# A minibinder against a bacterial putative protease

The starting design was a 94-residue minibinder that rested its second and third helices against strands and loops of a putative protease from bacteria. The target sequence may represent just one domain of that protein.

Target: MDKQTEGTVVSVKKQWWLKVNTKMLRMGPLDGTTFPHIAKVKYSVDGTEYSKLVWINAGHPVPKVGDTVHVRYRSDKPKKAKVL

Starting design: SPARRFIARLKAEILRRVGAHARRVLRERGPELARQAAGIARAILGALFDDLSPEDFLDWVESLARAVREDVRNNPDLARAANIILDIVAEFRQ

Predicted structure:
Amino acid sequence: MDKQTEGTVVSVKKQWWLKVNTKMLRMGPLDGTTFPHIAKVKYSVDGTEYSKLVWINAGHPVPKVGDTVHVRYRSDKPKKAKVL
Amino acid sequence: SPARRFIARLKAEILRRVGAHARRVLRERGPELARQAAGIARAILGALFDDLSPEDFLDWVESLARAVREDVRNNPDLARAANIILDIVAEFRQ
Repeated sequence: MDKQTEGTVVSVKKQWWLKVNTKMLRMGPLDGTTFPHIAKVKYSVDGTEYSKLVWINAGHPVPKVGDTVHVRYRSDKPKKAKVL
Repeated sequence: SPARRFIARLKAEILRRVGAHARRVLRERGPELARQAAGIARAILGALFDDLSPEDFLDWVESLARAVREDVRNNPDLARAANIILDIVAEFRQ
């Protein structure tokens, strides 16, 4: 049975080594490149704390440390989760 | 321990095969793209923390490599670095 909880973003690391050519507009951008990020999310299930790593594609919204996110997990395997 | 040896072998194989690919990219494309290809392995392995079981380590490497592959899908040399990692994960699961 799938359940949801709230997780907290505890770190966000920009991947400076990888330029992904994702541009909004050629004429407008001050920066013609974007970088992906890896976020770490902590969440609790029945008093046990878990962590999840999330790859955030270049050009996608980047959460801030402290942000609340929704986490979906199976009740029999809370470690196997998806950040929504 | 057997778990630490398994993870060390997995990391070593990832670094070896992605490194060989990065050297090919260096010869054929230049240093910038080669650094990016090698960087895929370093970032995935560097994002993982100690105390992971071999199963969790494999699951995380696979998940991150698939995400990177999608993000770099328009660059075959970088996508290939991600695919090399996925091939290695599949080999170690068997």

All structures here were computed rather than measured, so every effect on binding is a prediction too.

On binder helix 2, Q36 lay against target L18, I40 and A43 against target W17, and A47 against target I38. In the following loop, binder F49 met target K40. On helix 3, D56 and D59 formed salt bridges with target K79 and K80, W60 covered target L53, and L64, A67 and V68 gathered around target W55. Binder D71 hydrogen-bonded to target W55 and the backbone of A58, while binder V72 reached target L18.

Each round mutated the running best, initially this design, and mutations were carried forward only if they improved on it.

## Helix 2, the connecting loop and the start of helix 3

Round 1 tried Q36->W, replacing the glutamine beside target L18. The predicted affinity declined from that of the running best. The variant could not be placed on the target with confidence, so its contacts offered no explanation.

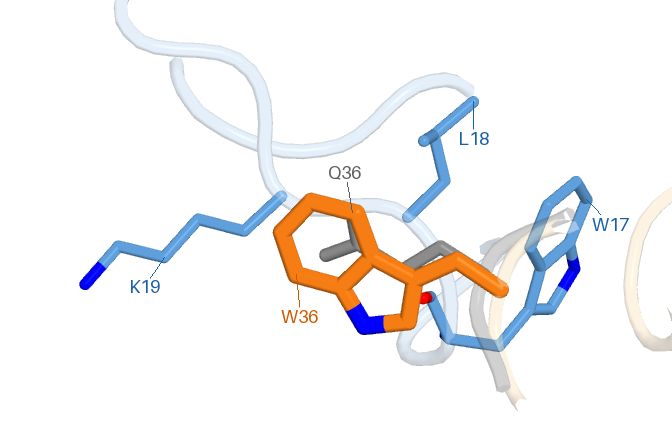
Q36->W near target W17, L18 and K19, with the old side chain in gray, the new one in orange and target residues in blue. In every panel, a dashed line is a polar contact in that particular model; the text counts only contacts that most of the models share.

Round 2 made L48->V at a loop residue that only grazed target L53. The binder bearing it was predicted to engage the target about as tightly as the running best did. Valine also just brushed L53, and so marginal a contact probably left little to gain or lose. L48 stayed.

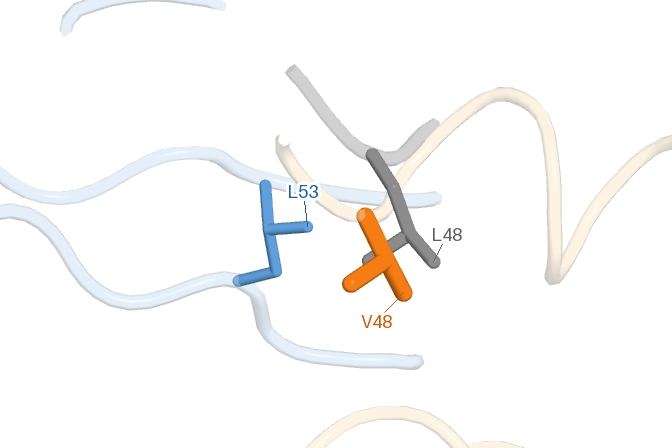
L48->V beside target L53.

Round 3 combined F49->P + W60->E, removing aromatic rings that had rested on target K40 and L53, respectively. Against the target, this form performed far better in the model and became the running best. P49 had no lasting target contact, but E60 formed a salt bridge with target K52. Binder E55 also paired with target K77, and binder D71 settled against target W55. Better charge matching with this lysine-rich surface is a plausible reason, although proline may also have helped by restricting the loop. Neither mutation was tested alone.

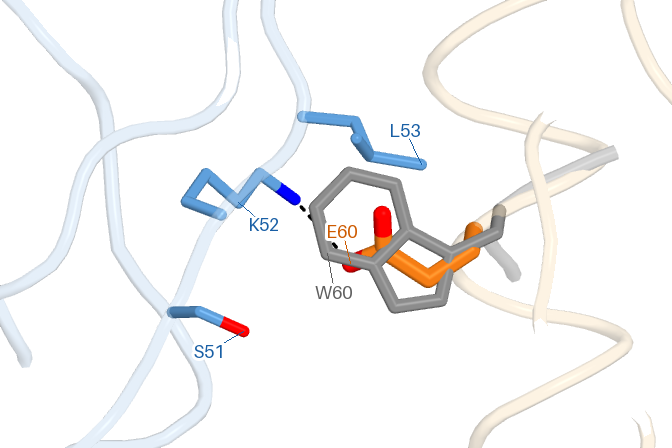
W60->E with target S51, K52 and L53.

Round 4 introduced I40->W, enlarging a side chain that leaned on target W17. In silico, the mutation lowered affinity sharply. The new tryptophan still met W17, so the contacts alone did not explain the loss, though an indole may simply have been too bulky for this space.

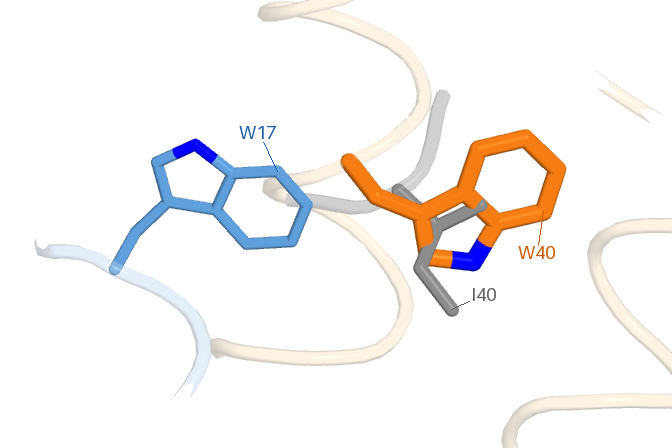
I40->W beside target W17.

Round 5 tested E60->N, changing the glutamate paired with target K52. My read of the prediction was a probable loss in affinity. Asparagine gave up the salt bridge and only skimmed target L53. Because it is both shorter and neutral, the result suggested that glutamate's reach, charge or both mattered here.

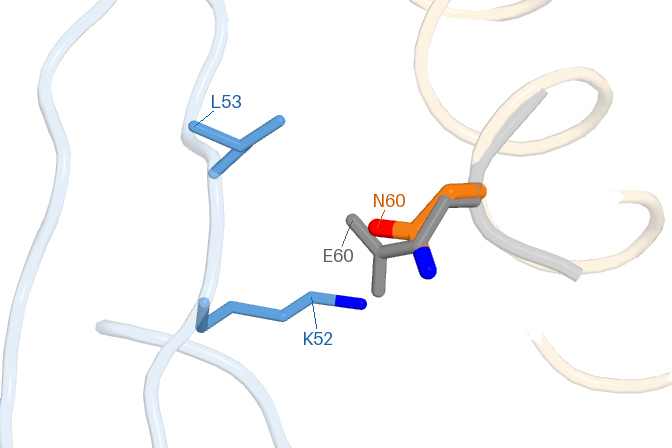
E60->N with target K52 and L53.

Round 6 paired Q36->L + E60->N, altering the binder's contact with target L18 and its salt bridge to target K52. Computed affinity fell far below the running best. L36 touched target W17 and L18, while N60 again hardly reached L53. Binder E55 gained a bridge to target K80, and binder D71 no longer nestled against W55. Since E60->N alone had cost less, leucine appeared to add a penalty despite its wider contact.

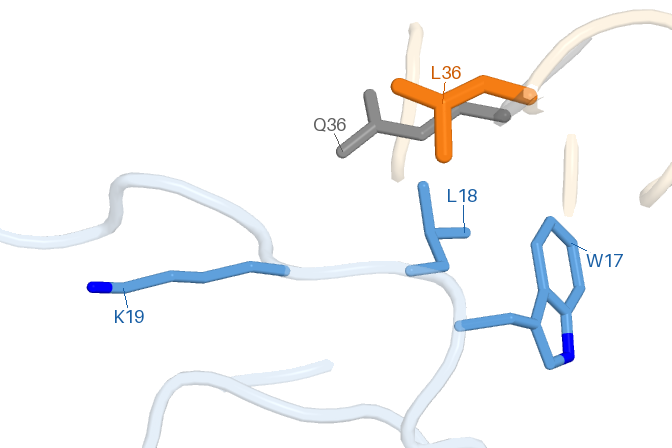
Q36->L with target W17, L18 and K19.

## Around target N57 and W17

Round 7 made E70->Q on helix 3, where the glutamate had only a glancing contact with target N57. The binder bearing it was predicted to engage the target more tightly, and it became the running best. Q70 hydrogen-bonded to N57. An amide can donate as well as accept hydrogen bonds, which may have suited this neutral partner better than a carboxylate did.

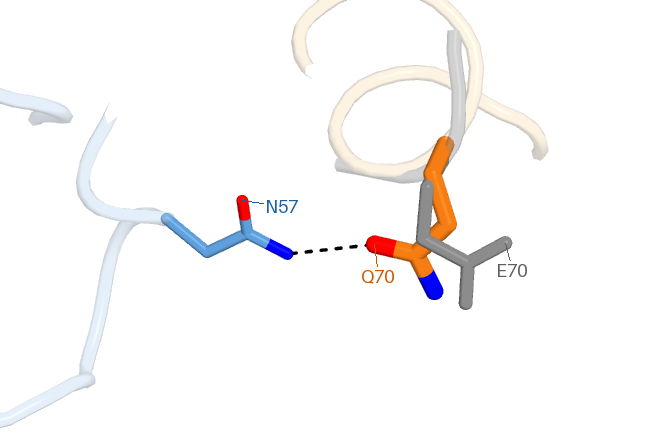
E70->Q beside target N57.

Round 8 tried I40->V, trimming a carbon from the side chain against target W17. In the model, this form performed on a par with the running best, and I40 was retained. Valine preserved the W17 contact. Together with the tryptophan result, this suggested that the site tolerated a little less bulk much more readily than a lot more.

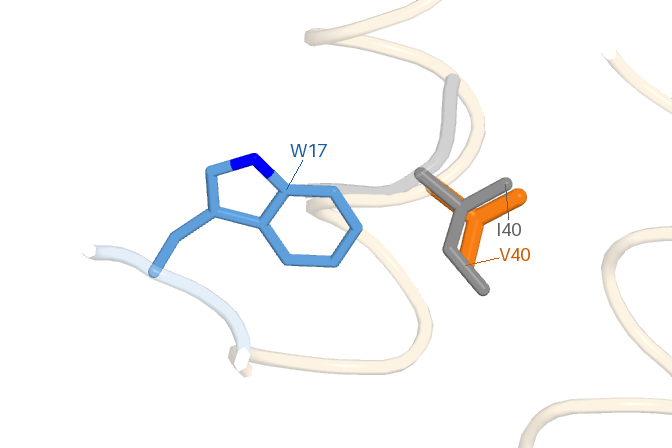
I40->V beside target W17.

Round 9 combined V68->K + V72->Y, replacing valines that touched target W55 and L18, respectively. In silico, the pair greatly reduced affinity. K68 lay along W55 and hydrogen-bonded to target N57, but Y72 scarcely met L18, and the binder shifted. Binder Q36, I40 and A43 lost their usual partners, with A43 moving to target Q15 and binder R35 and R42 taking over at W17. The larger, more polar side chains probably disrupted a close nonpolar fit, though the blame could not be divided between them.

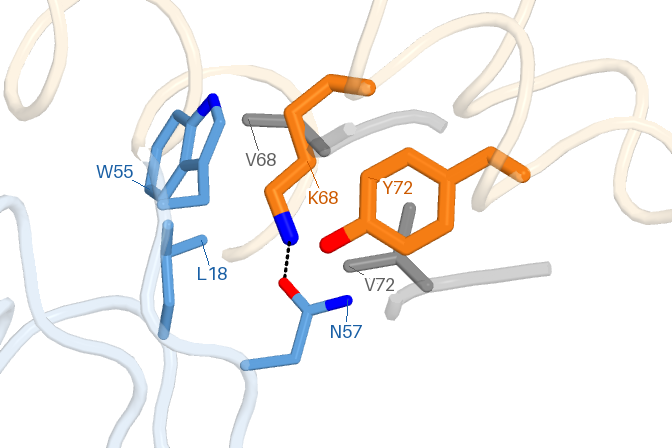
V68->K + V72->Y with target L18, W55 and N57.

Round 10 tested A43->S, adding a hydroxyl to the small side chain against target W17. I read the prediction as a large loss in affinity. Serine kept that contact and added a hydrogen bond to target Q15, so no missing contact accounted for the result. A hydroxyl must shed water to enter an interface, and the new bond may not have repaid that cost.

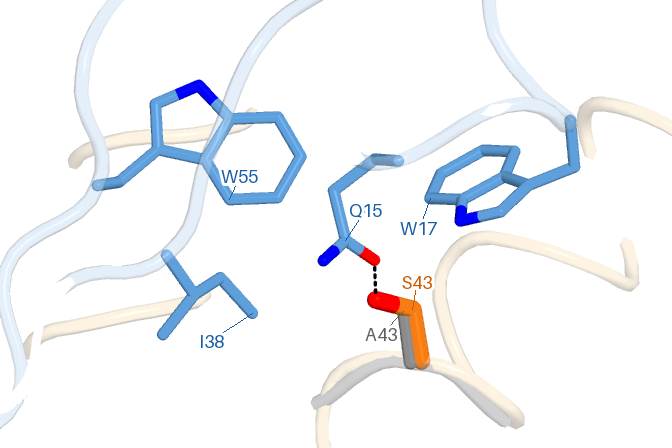
A43->S among target Q15, W17, I38 and W55.

## The target's K52 strand and L18 loop

Round 11 joined E60->Y + V72->I, at residues that had bridged to target K52 and touched target L18. The modelled affinity showed a decline from the running best. Y60 lay over target K52 and L53 and hydrogen-bonded to the backbone of S51 and L53, while I72 stayed on L18. New polar contacts formed with target K80 and N57, but the bridges to K52 and K77 disappeared, as did the contacts of binder A47 with I38 and binder L48 with L53. Those losses may have outweighed the gains, although neither mutation was isolated.

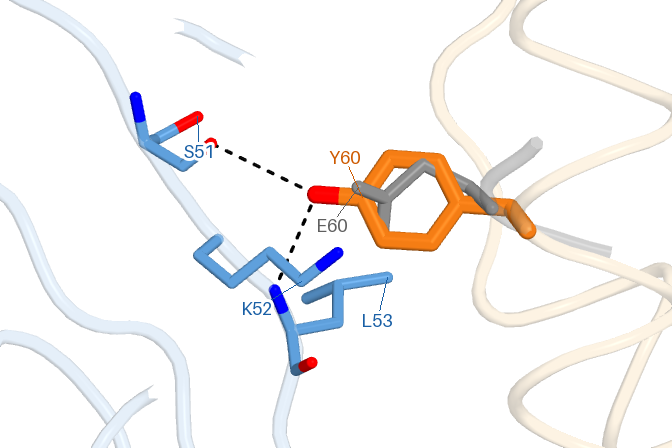
E60->Y with target S51, K52 and L53.

Round 12 returned to Q36->W, again replacing the glutamine on target L18, now in the updated running best. This binder was predicted to hold the target far less tightly. W36 touched target L18 and K19 and hydrogen-bonded to the W17 backbone, while binder V72 lost its hold on L18. The large ring seemed to win its own contacts at the expense of helix 3.

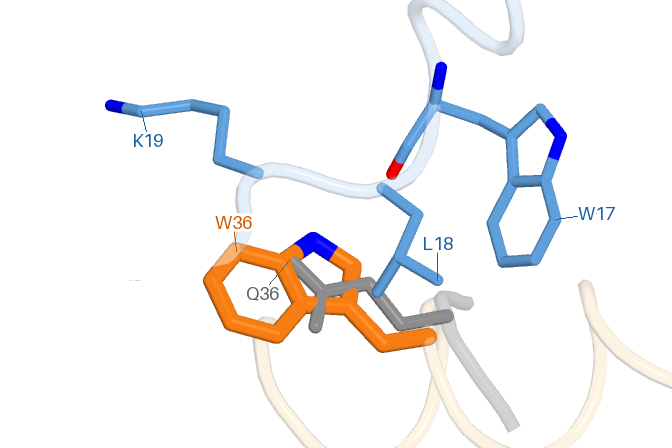
Q36->W with target W17, L18 and K19.

## Target W55 and the neighbouring surfaces

Round 13 made D71->P. The aspartate had touched target W55 and N57 and hydrogen-bonded to W55 and the A58 backbone. Against the target, the proline form performed far worse in the model than the running best. Only contact with N57 remained. Losing the hydrogen bonds was a likely cause, and proline, which lacks a backbone NH, may also have distorted the helix.

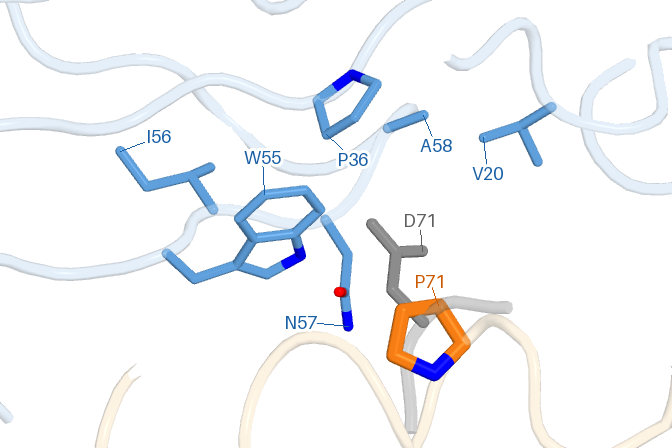
D71->P among target V20, P36, W55, I56, N57 and A58.

Round 14 tried A67->L, enlarging the alanine that faced target W55. The calculation pointed to much lower affinity. Leucine still met W55, but binder V72 came away from target L18. A bigger side chain here may have acted as a wedge, holding helix 3 off the surface.

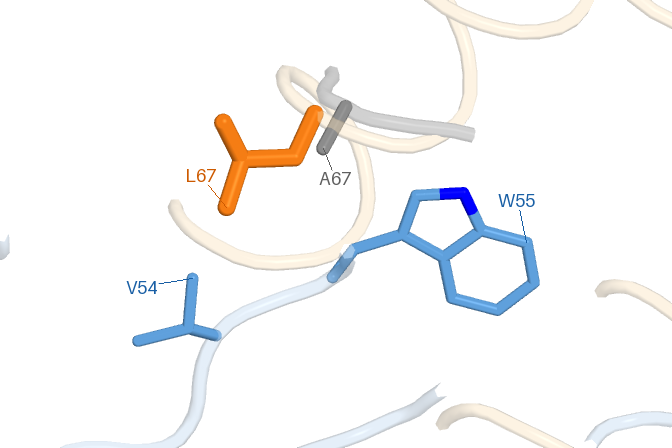
A67->L with target V54 and W55.

Round 15 combined Q36->E + E60->N, changing the partners of target L18 and K52. My read was a probable loss in predicted affinity. E36 remained against L18, whereas N60 lacked the K52 bridge and merely brushed L53. The outcome resembled that of E60->N alone on an earlier running best, suggesting that an acid at position 36 could not stand in for one at 60.

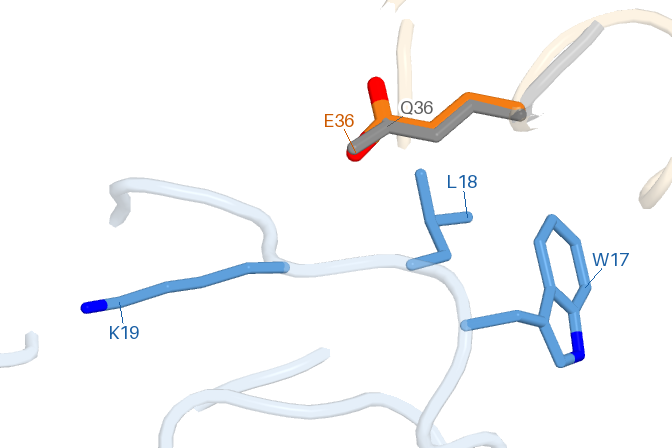
Q36->E with target W17, L18 and K19.

Round 16 introduced D56->Y + E60->I, replacing the acids paired with target K79 and K52. Predicted affinity dropped steeply from the running best. No reliable bound arrangement emerged, so the new contacts were unknown. Neither replacement can form a salt bridge, which made lost charge pairing a reasonable guess.

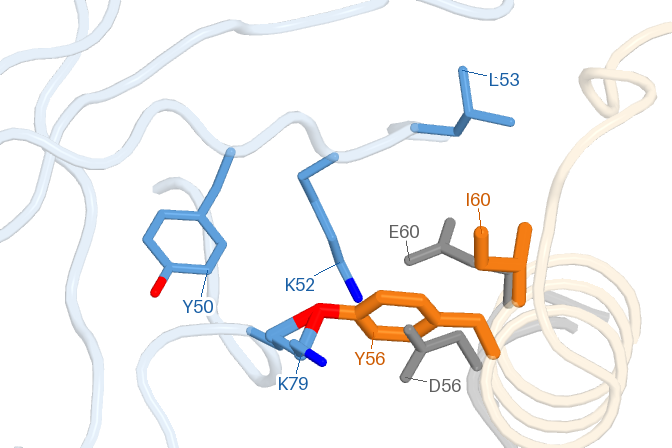
D56->Y + E60->I with target Y50, K52, L53 and K79.

Round 17 tested A67->G, removing the methyl group that rested on target W55. The binder bearing it was predicted to engage the target far more tightly, and it became the running best. The G67 backbone hydrogen-bonded to target W55 and N57. Binder E55 gained a bridge to K80, and binder E60 and L64 gained contact with L53 and W55, respectively. Meanwhile binder Q36 left L18, and D71 kept its hydrogen bond to W55 without the close packing. Glycine usually costs helix stability, but here it probably allowed a closer approach, consistent with the penalty for leucine.

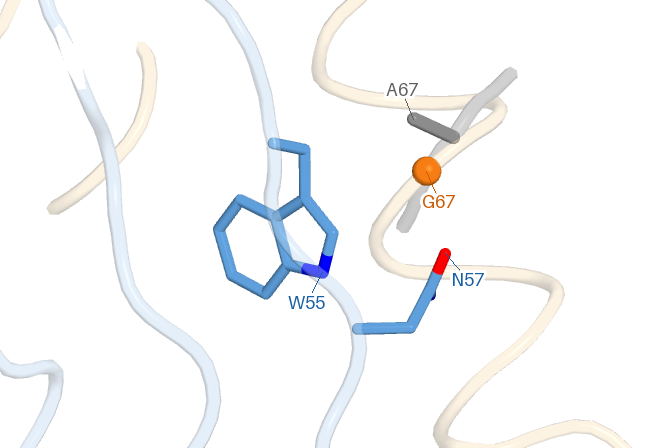
A67->G with target W55 and N57.

Round 18 made V68->L, lengthening another side chain against target W55. In the model, this form performed on a par with the running best, so V68 stayed. Leucine reached both target W17 and W55, and target K79 exchanged its salt bridge with binder D56 for one with E60. The rearrangement apparently brought no net benefit.

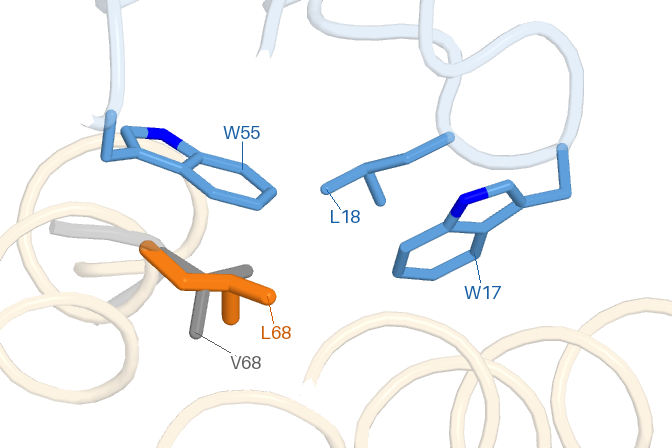
V68->L with target W17, L18 and W55.

## The whole interface

The best design overall came from round 17 and carried F49->P + W60->E + A67->G + E70->Q. It was predicted to bind far better than the starting design, with a confidently modelled interface.

Final design: SPARRFIARLKAEILRRVGAHARRVLRERGPELARQAAGIARAILGALPDDLSPEDFLDEVESLARGVRQDVRNNPDLARAANIILDIVAEFRQ

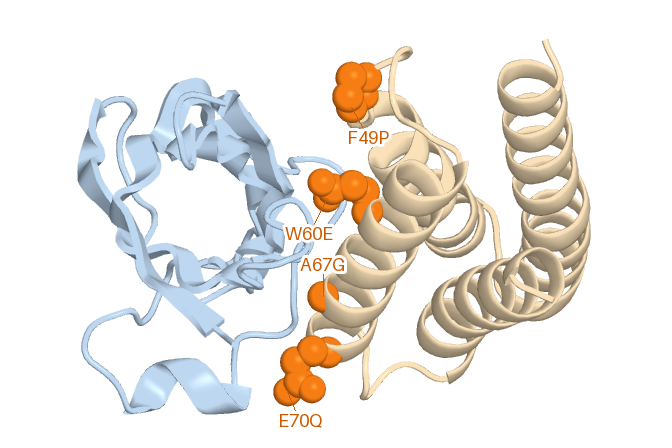
The whole final complex, with the target in pale blue, the binder in pale orange and side chains that differ from the start as orange spheres.

The predictions favored a binder with compact nonpolar side chains around target W17, L18 and W55. On the binder, that meant isoleucine or valine at 40, alanine at 43 and valine or leucine at 68, supported by L64 and V72. Along the target's W55 to A58 stretch, they favored glycine at binder position 67, glutamine at 70 and the hydrogen-bonding aspartate at 71. Opposite target K52, K77, K79 and K80, the favored design presented the acids E55, D56, D59 and E60, with the most direct evidence for E60.

The predictions disfavored tryptophan at binder positions 36 and 40, leucine at 67, serine at 43, proline at 71 and the pairing of lysine at 68 with tyrosine at 72. Every variant that gave up E60 also fell behind. Extra bulk often added contacts without improving predicted binding, and the modelled target was better served by a close-fitting helical face with acids placed to meet its lysines.